Q: What surface of the target does this minibinder cover? The target is a polyketide cyclase from Chloroflexota: MNKSIANIALNDGERAATRHRFQTVWRTPAGVERVWETLAHYSAWATWWRGVRKVEALRRGDENGVGAVLRQGWRSWFPYTLVFDLEMILIEKKRLLEGRASGDLEGVCKWTFSPVNGGTEIRFDADVRTSRWWMNLPLPFAPQIIRASFETIMRWGREGLERKLGTPVELRI

The starting binder is: MTEQEKAKLFLRSLFESPAQEMKDLAENPESEEDWWYADPMTPEELEEAIEIVEGAIDEAYNQ

This is the structural model for those sequences.
């Protein structure tokens, strides 16, 4: 994409319900069990993850947690909160957390946990849409702003996880 | 003023007005939905946000 000044002012590449794909990979010396115990406790994310502002349980899941629904309010540095419901649709202990989002974000989010040499690799993947006008600005630098917002929320999550685990959590991708 | 500087001024105005609107909403919520969205920024958060946005603009102009 050409990022010239003219394109910044006039680029209208996205419309309502723009699709966003996010990915991040973290690596930590902590074992997969400790990592799982922290991240799979998604109802407590607001207590340690700076960008997760509010969490409310709307529905209890089965004995494995599948079917649980939590409403979440997330805010990065952007002055608007995203409010969405996250339904846990697949849980594989110490390997996978997958949820479906609805509301201000609609789509799927997935955490994958892999034992690796010297610790655990943590992968987050999201494929979501939003119709909020401020996430769909018709500006050439809007993709960079959206990416910076995601990177900020994930940086806050990584930093919070470091505090919870008492060990480094490094950004890989 | 350069185009890069103009873009920064434009984005600052886009952040400051909504930040004030969220503060006003938090002071007078009228519904449960208002409570979920009314999460006003502190001055420190707004300054950090502006720095992040200005960095993103710089990257866009410098590729």
């Amino acid at each position: 994409m050409n990022k010239s000044i003219a394109n910044i002012a006039l680029n209208d590449g996205e419309r309502a319900a723009t699709r966003h794909r996010f990915q991040t990979v973290w690596r930590t010396p902590a074992g997969v069990e400790r990592v799982w115990e922290t991240l799979a406790h998604y109802s407590a994310w607001a207590t340690w993850w700076r960008g997760v502002r509010k969490v409310e349980a709307l529905r209890r899941g089965d004995e494995n947690g599948v079917g649980a629904v939590l409403r979440q309010g997330w805010r990065s540095w952007f002055p608007y909160t995203l409010v969405f419901d996250l339904e846990m649709i697949l849980i594989e202990k110490k390997r996978l957390l997958e949820g479906r989002a609805s509301g201000d974000l609609e789509g799927v989010c997935k955490w994958t946990f892999s034992p690796v040499n010297g610790g655990t690799e943590i992968r987050f993947d999201a494929d979501v849409r939003t119709s909020r006008w401020w996430m769909n600005l018709p500006l050439p630098f809007a993709p960079q702003i959206i990416r910076a917002s995601f990177e900020t929320i994930m940086r806050w999550g990584r930093e919070g996880l470091e505090r919870k685990l008492g060990t480094p959590v490094e950004l890989r991708i | 003023m350069t185009e890069q500087e103009k873009a920064k001024l434009f984005l600052r105005s886009l952040f400051e007005s909504p930040a004030q609107e969220m503060k006003d909403l938090a002071e007078n919520p009228e519904s449960e939905e208002d409570w979920w969205y009314a999460d006003p920024m502190t001055p420190e958060e707004l300054e950090e946000a502006i720095e992040i946005v200005e960095g993103a603009i710089d990257e866009a102009y410098n590729q």

A: The binder's three helices cover exposed strands, a loop from target Arg75 to Thr81, and a hydrophobic helical patch around target Phe141 and Ile145. All structures and outcomes here are computed predictions, not measurements.

Q: Binder Asp39 forms salt bridges with target Arg53 and Arg75. Would one anticipate lower predicted affinity with Asp39Trp?

A: Yes, weaker binding is predicted. The variant cannot be placed reliably, so its contacts are unknown, but losing the negative charge is a plausible cause.

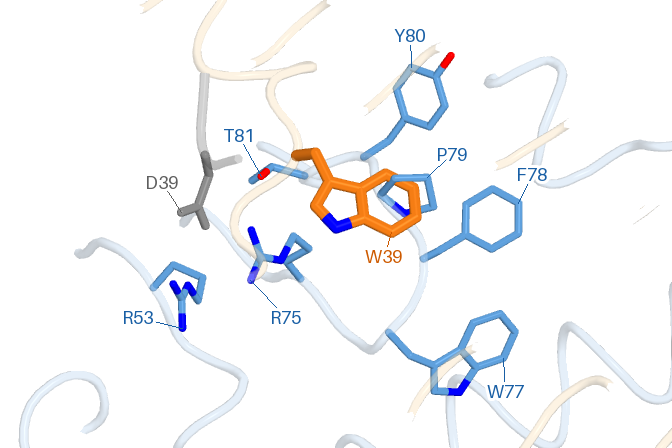
Asp39Trp overlaid on the earlier pose, with the old side chain gray, the new one orange, and target residues, including Arg53 and Arg75, blue. In every panel, a dashed line is a polar contact in that particular model; the description keeps to bonds found in a majority of the models.

Q: In the binder's third helix, Val53 touches target Trp77, and Ala60 meets target Phe141 and Gln144. Could Val53Ala+Ala60Tyr boost binding?

A: Yes, a boost is predicted, and this becomes the incumbent, the design to build on. Ala53 still touches Trp77, while Tyr60 adds target Pro140. The ring may cover that patch more fully, though neither substitution is tested alone.

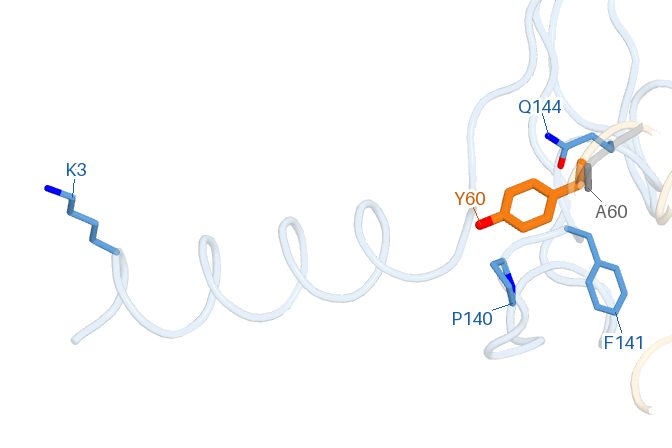
Ala60Tyr beside target Pro140, Phe141 and Gln144.

Q: Binder Asp39 and Glu45 both pair with target Arg75. What is the expected effect of Asp39Ala+Glu45Arg?

A: It is expected to diminish binding. Ala39 touches Arg75 but makes no salt bridges, and Arg45 sits near target Arg50. This positive surface probably disfavours losing two acids and gaining a like charge.

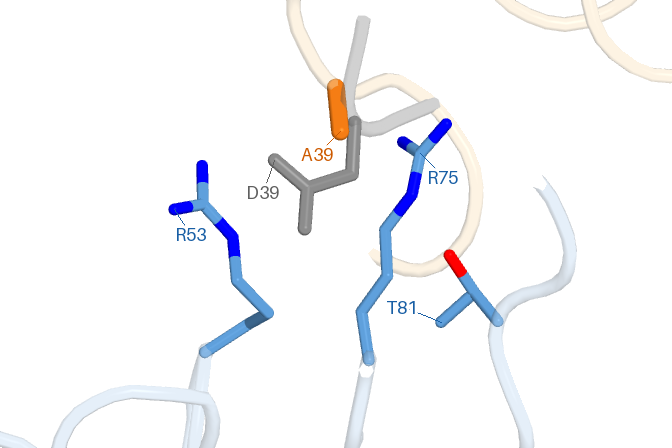
Asp39Ala with target Arg53, Arg75 and Thr81.

Q: Binder Ala56 rests against target Gln144 and Ile145. Does Ala56Ile favour binding or disfavour it?

A: The prediction favours it, and it carries forward. Ile56 keeps both contacts and reaches target Trp77, probably filling hydrophobic space between the target's loop and helix.

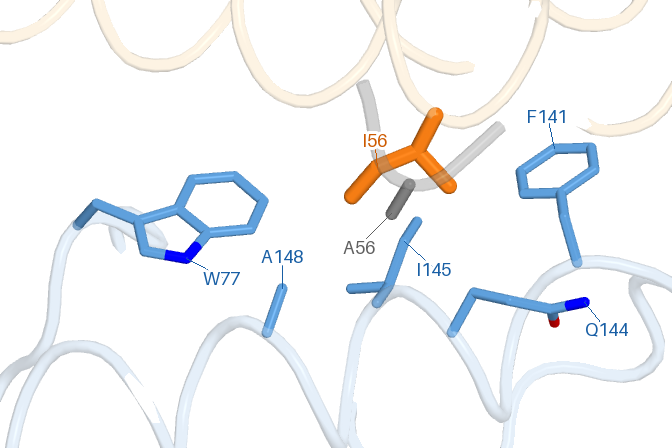
Ala56Ile among target Trp77, Gln144 and Ile145.

Q: Pro18, in the binder's first helix, touches target Tyr80. Would the Pro18Leu variant be expected to bind less well than the incumbent?

A: No, it is expected to bind far better, and it becomes the incumbent. Leu18 contacts target Phe78, Pro79, Tyr80 and Trp134, while binder Phe10, Glu21 and Met22 also gain contacts. Leucine plausibly fills this aromatic site, and removing proline may steady the helix.

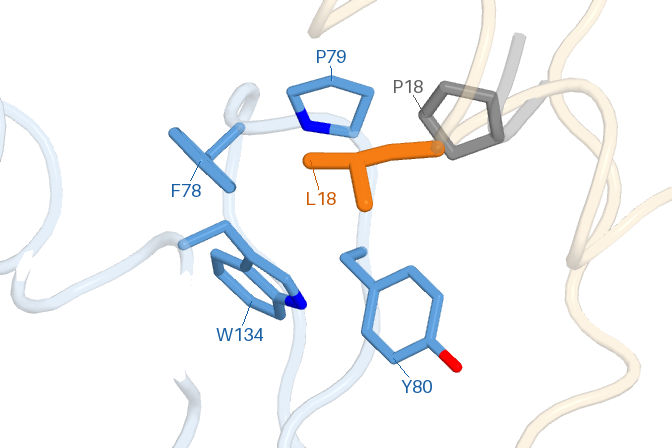
Pro18Leu with target Phe78, Pro79, Tyr80 and Trp134.

Q: Binder Ala7 meets target Phe141, and binder Leu11 grazes target Ile145. Could Ala7Gly+Leu11Gln strengthen binding?

A: No, predicted binding stays about level, so the incumbent remains. Gly7 scarcely reaches Phe141, while Gln11 settles against Ile145, perhaps trading a small loss for a small gain.

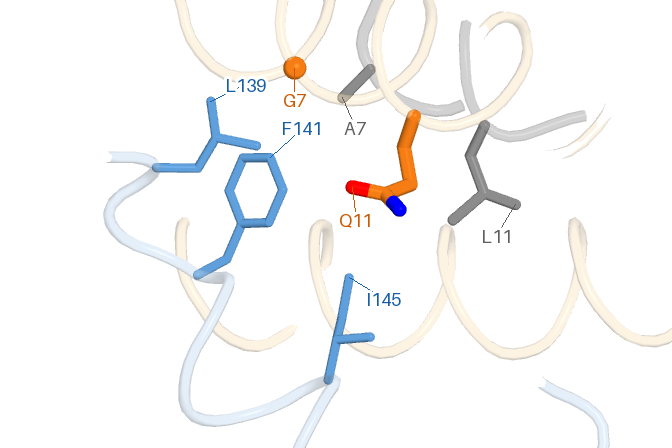
Ala7Gly+Leu11Gln near target Leu139, Phe141 and Ile145.

Q: Binder Glu45 now only brushes target Arg75, and binder Leu46 touches target Pro79. What should Glu45Gln+Leu46Ile do?

A: It is expected to have little effect and is not kept. Neither new residue holds a steady target contact, suggesting that the old contacts contribute little.

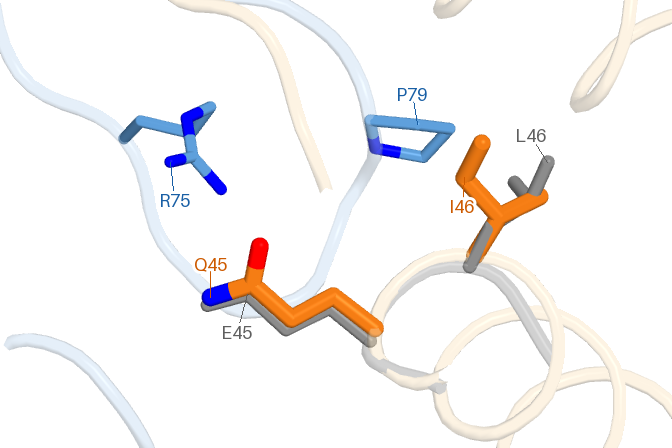
Glu45Gln+Leu46Ile with target Arg75 and Pro79.

Q: Binder Ala38, in a loop, makes a backbone hydrogen bond to target Lys54. Does Ala38Asp help or hinder?

A: It hinders predicted binding. Asp38 forms a salt bridge with Lys54 in place of that bond, and binder Tyr37 loses its packing against target Arg132. The new charge pair may not repay the disturbance nearby.

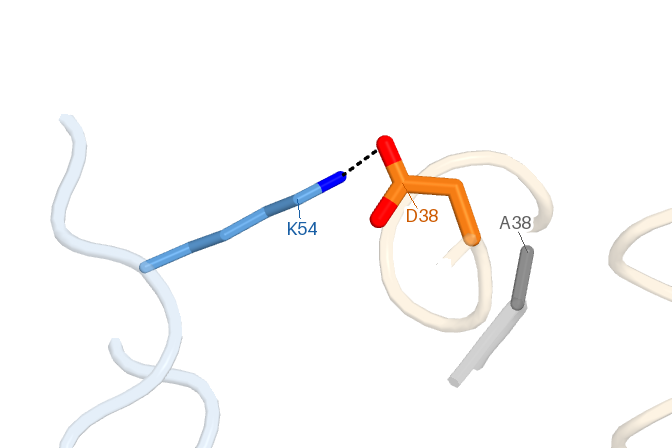
Ala38Asp beside target Lys54.

Q: Returning to binder Leu46, against target Pro79, would one anticipate lower predicted affinity from Leu46Met?

A: No, comparable binding is predicted, and the incumbent stays. Met46 only skims Pro79, again suggesting a tolerant position at the rim.

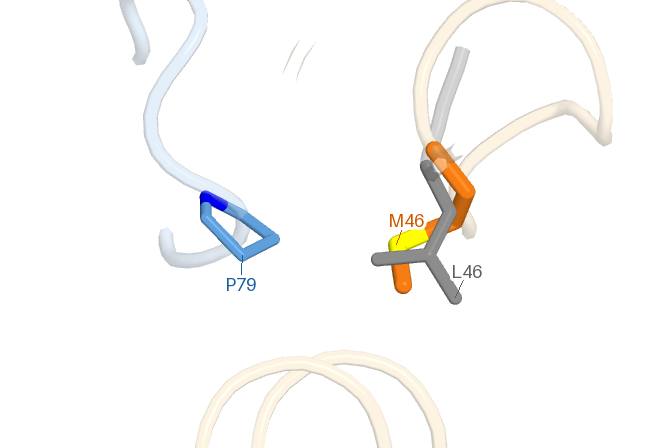
Leu46Met beside target Pro79.

Q: Binder Ile56 contacts target Trp77, Gln144 and Ile145. Could Ile56Leu boost binding?

A: No, modelled binding stays about level, so isoleucine remains. Leu56 keeps Trp77 and Ile145 and exchanges Gln144 for target Ala148. Either hydrophobic shape seems to fill the space.

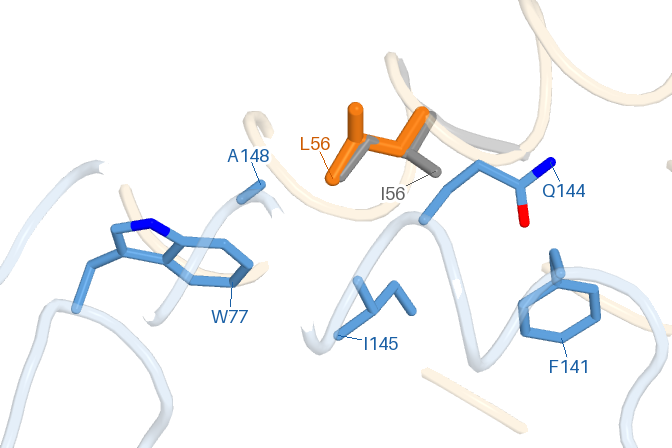
Ile56Leu among target Trp77, Gln144, Ile145 and Ala148.

Q: What is the expected effect of Ala7Gln, where the binder's alanine lies against target Phe141?

A: Binding is expected to diminish. Gln7 still touches Phe141, but binder Leu18 and Glu21 lose packing against target Tyr80. The longer side chain may shift the first helix, which glycine would have less reason to do.

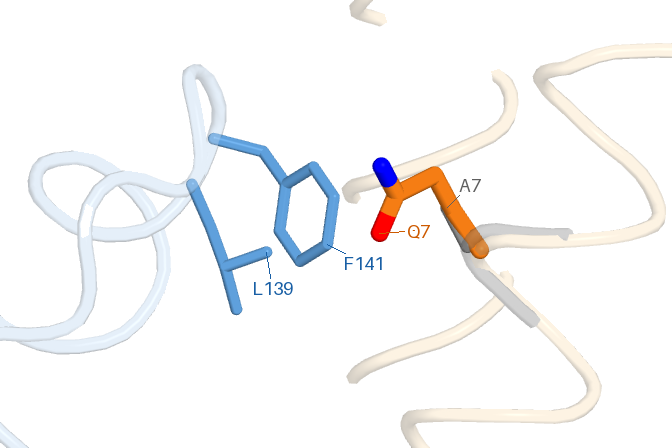
Ala7Gln near target Leu139 and Phe141.

Q: Binder Tyr37 touches target Tyr80, Thr81 and Val83 and hydrogen-bonds to target Asp104 and Arg132. Its neighbour Ala38 bonds to target Lys54. Does Tyr37Phe+Ala38Leu favour binding or disfavour it?

A: The prediction disfavours it. Phe37 merely grazes Tyr80, and Leu38 has no lasting contact. Phenylalanine lacks the hydroxyl for those hydrogen bonds, a likely cost, though this step cannot separate the two substitutions.

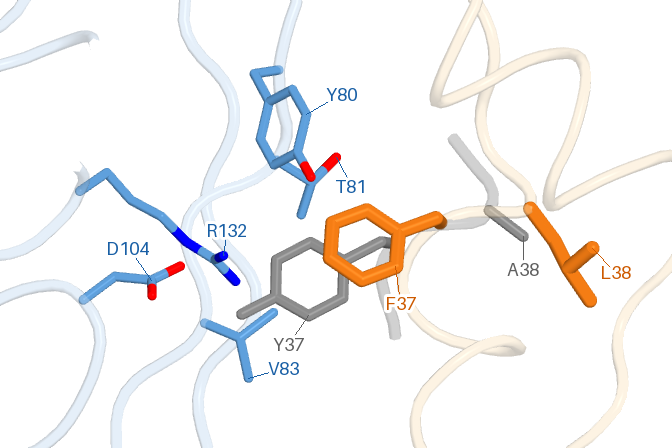
Tyr37Phe+Ala38Leu with target Tyr80, Asp104 and Arg132.

Q: Binder Leu18 sits among target Phe78, Pro79, Tyr80 and Trp134. Would the Leu18Tyr variant be expected to bind less well?

A: Yes, weaker binding is expected. Tyr18 keeps Pro79 and Trp134 and reaches target Ile5, but loses Phe78 and Tyr80. The long, flat side chain apparently fits less well than leucine.

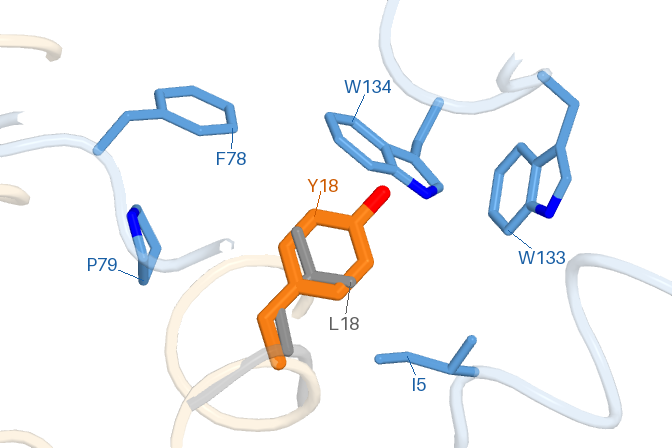
Leu18Tyr near target Ile5, Pro79 and Trp134, with the old binder overlaid on the new pose.

Q: Binder Phe15 covers target Trp77, Phe78 and Pro79, and binder Ala49 also touches Trp77. Could Phe15Ile+Ala49Ile improve binding?

A: No, predicted binding falls sharply. Ile15 retains only Pro79, while Ile49 touches Trp77 and Pro79. Lost aromatic packing is a likely cause, although crowding at position 49 could contribute.

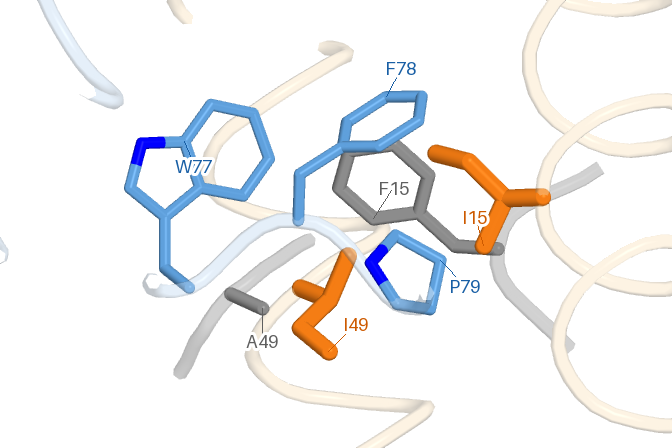
Phe15Ile+Ala49Ile against target Trp77, Phe78 and Pro79.

Q: With binder Phe15 on that same loop and binder Glu21 hydrogen-bonded to target Tyr80, what is expected of Phe15Trp+Glu21Ile?

A: It is expected to weaken binding. Trp15 keeps the loop contacts and adds target Ile145, but Ile21 loses the hydrogen bond and hardly meets Tyr80. Either that loss or the larger ring could be responsible.

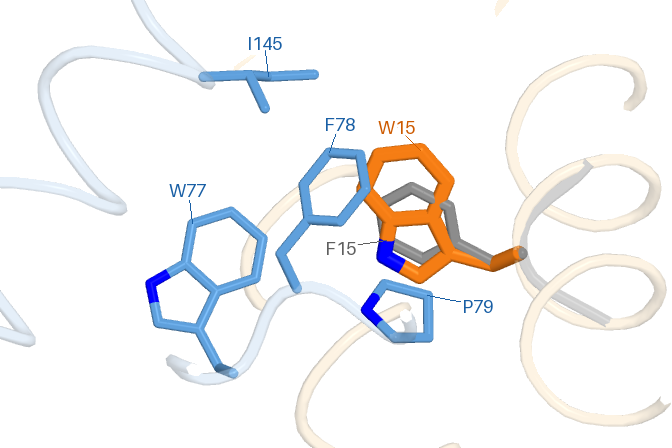
Phe15Trp with target Trp77, Phe78, Pro79 and Ile145.

Q: Binder Asp39 pairs with target Arg53 and Arg75 and hydrogen-bonds to target Thr81, while binder Ile57 touches target Phe141. Does Asp39Ser+Ile57Val favour binding or disfavour it?

A: It disfavours predicted binding. Ser39 hydrogen-bonds to Arg75 and Thr81 but forms no salt bridges, and Val57 still meets Phe141. The missing charge is the likelier cause, consistent with the other steps that remove Asp39.

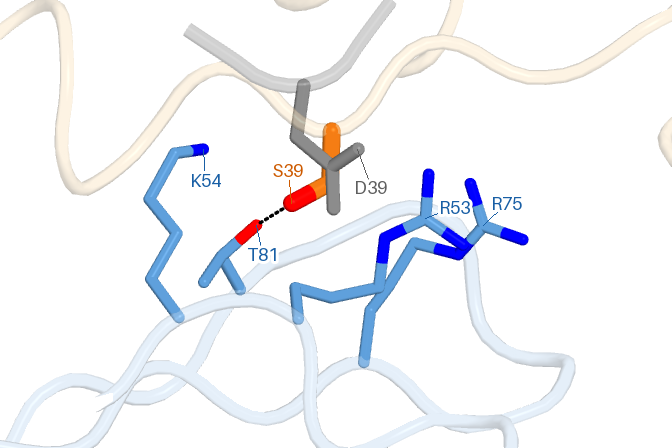
Asp39Ser with target Arg53, Arg75 and Thr81.

Q: Which design ranks highest overall?

A: The one carrying Pro18Leu+Val53Ala+Ala56Ile+Ala60Tyr, which has a confidently modelled interface and is predicted to bind far better than the start: MTEQEKAKLFLRSLFESLAQEMKDLAENPESEEDWWYADPMTPEELEEAIEIAEGIIDEYYNQ

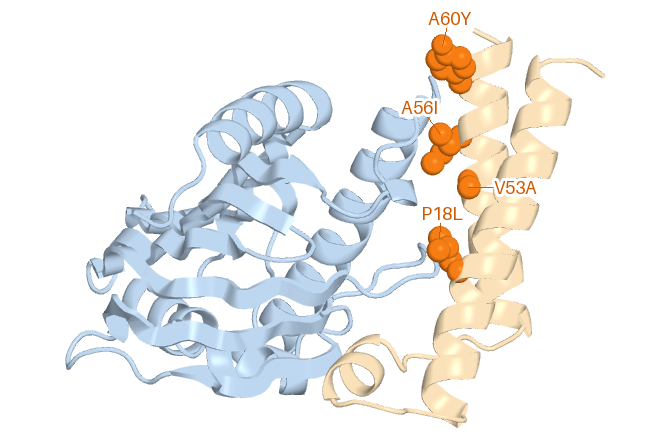
The final complex, with the target pale blue, the binder pale orange, and side chains that differ from the start as orange spheres.

Q: What does this target want from a binder?

A: The predictions favour well-fitted hydrophobic side chains around target Trp77 to Tyr80: phenylalanine at binder position 15, leucine at 18, and isoleucine or leucine at 56. Binder Tyr60, against target Phe141, is favoured together with binder Ala53.

On the polar side, they favour keeping binder Asp39 for the two target arginines and binder Tyr37 for its hydrogen bonds. Binder Trp36 covers the strands broadly, though no substitution tests it.

Binder positions 11, 45 and 46 appear more forgiving. The predictions argue against removing the charge at 39, and against proline or tyrosine at 18, glutamine at 7 or aspartate at 38. An added contact, even a salt bridge, may not help if it costs neighbouring ones.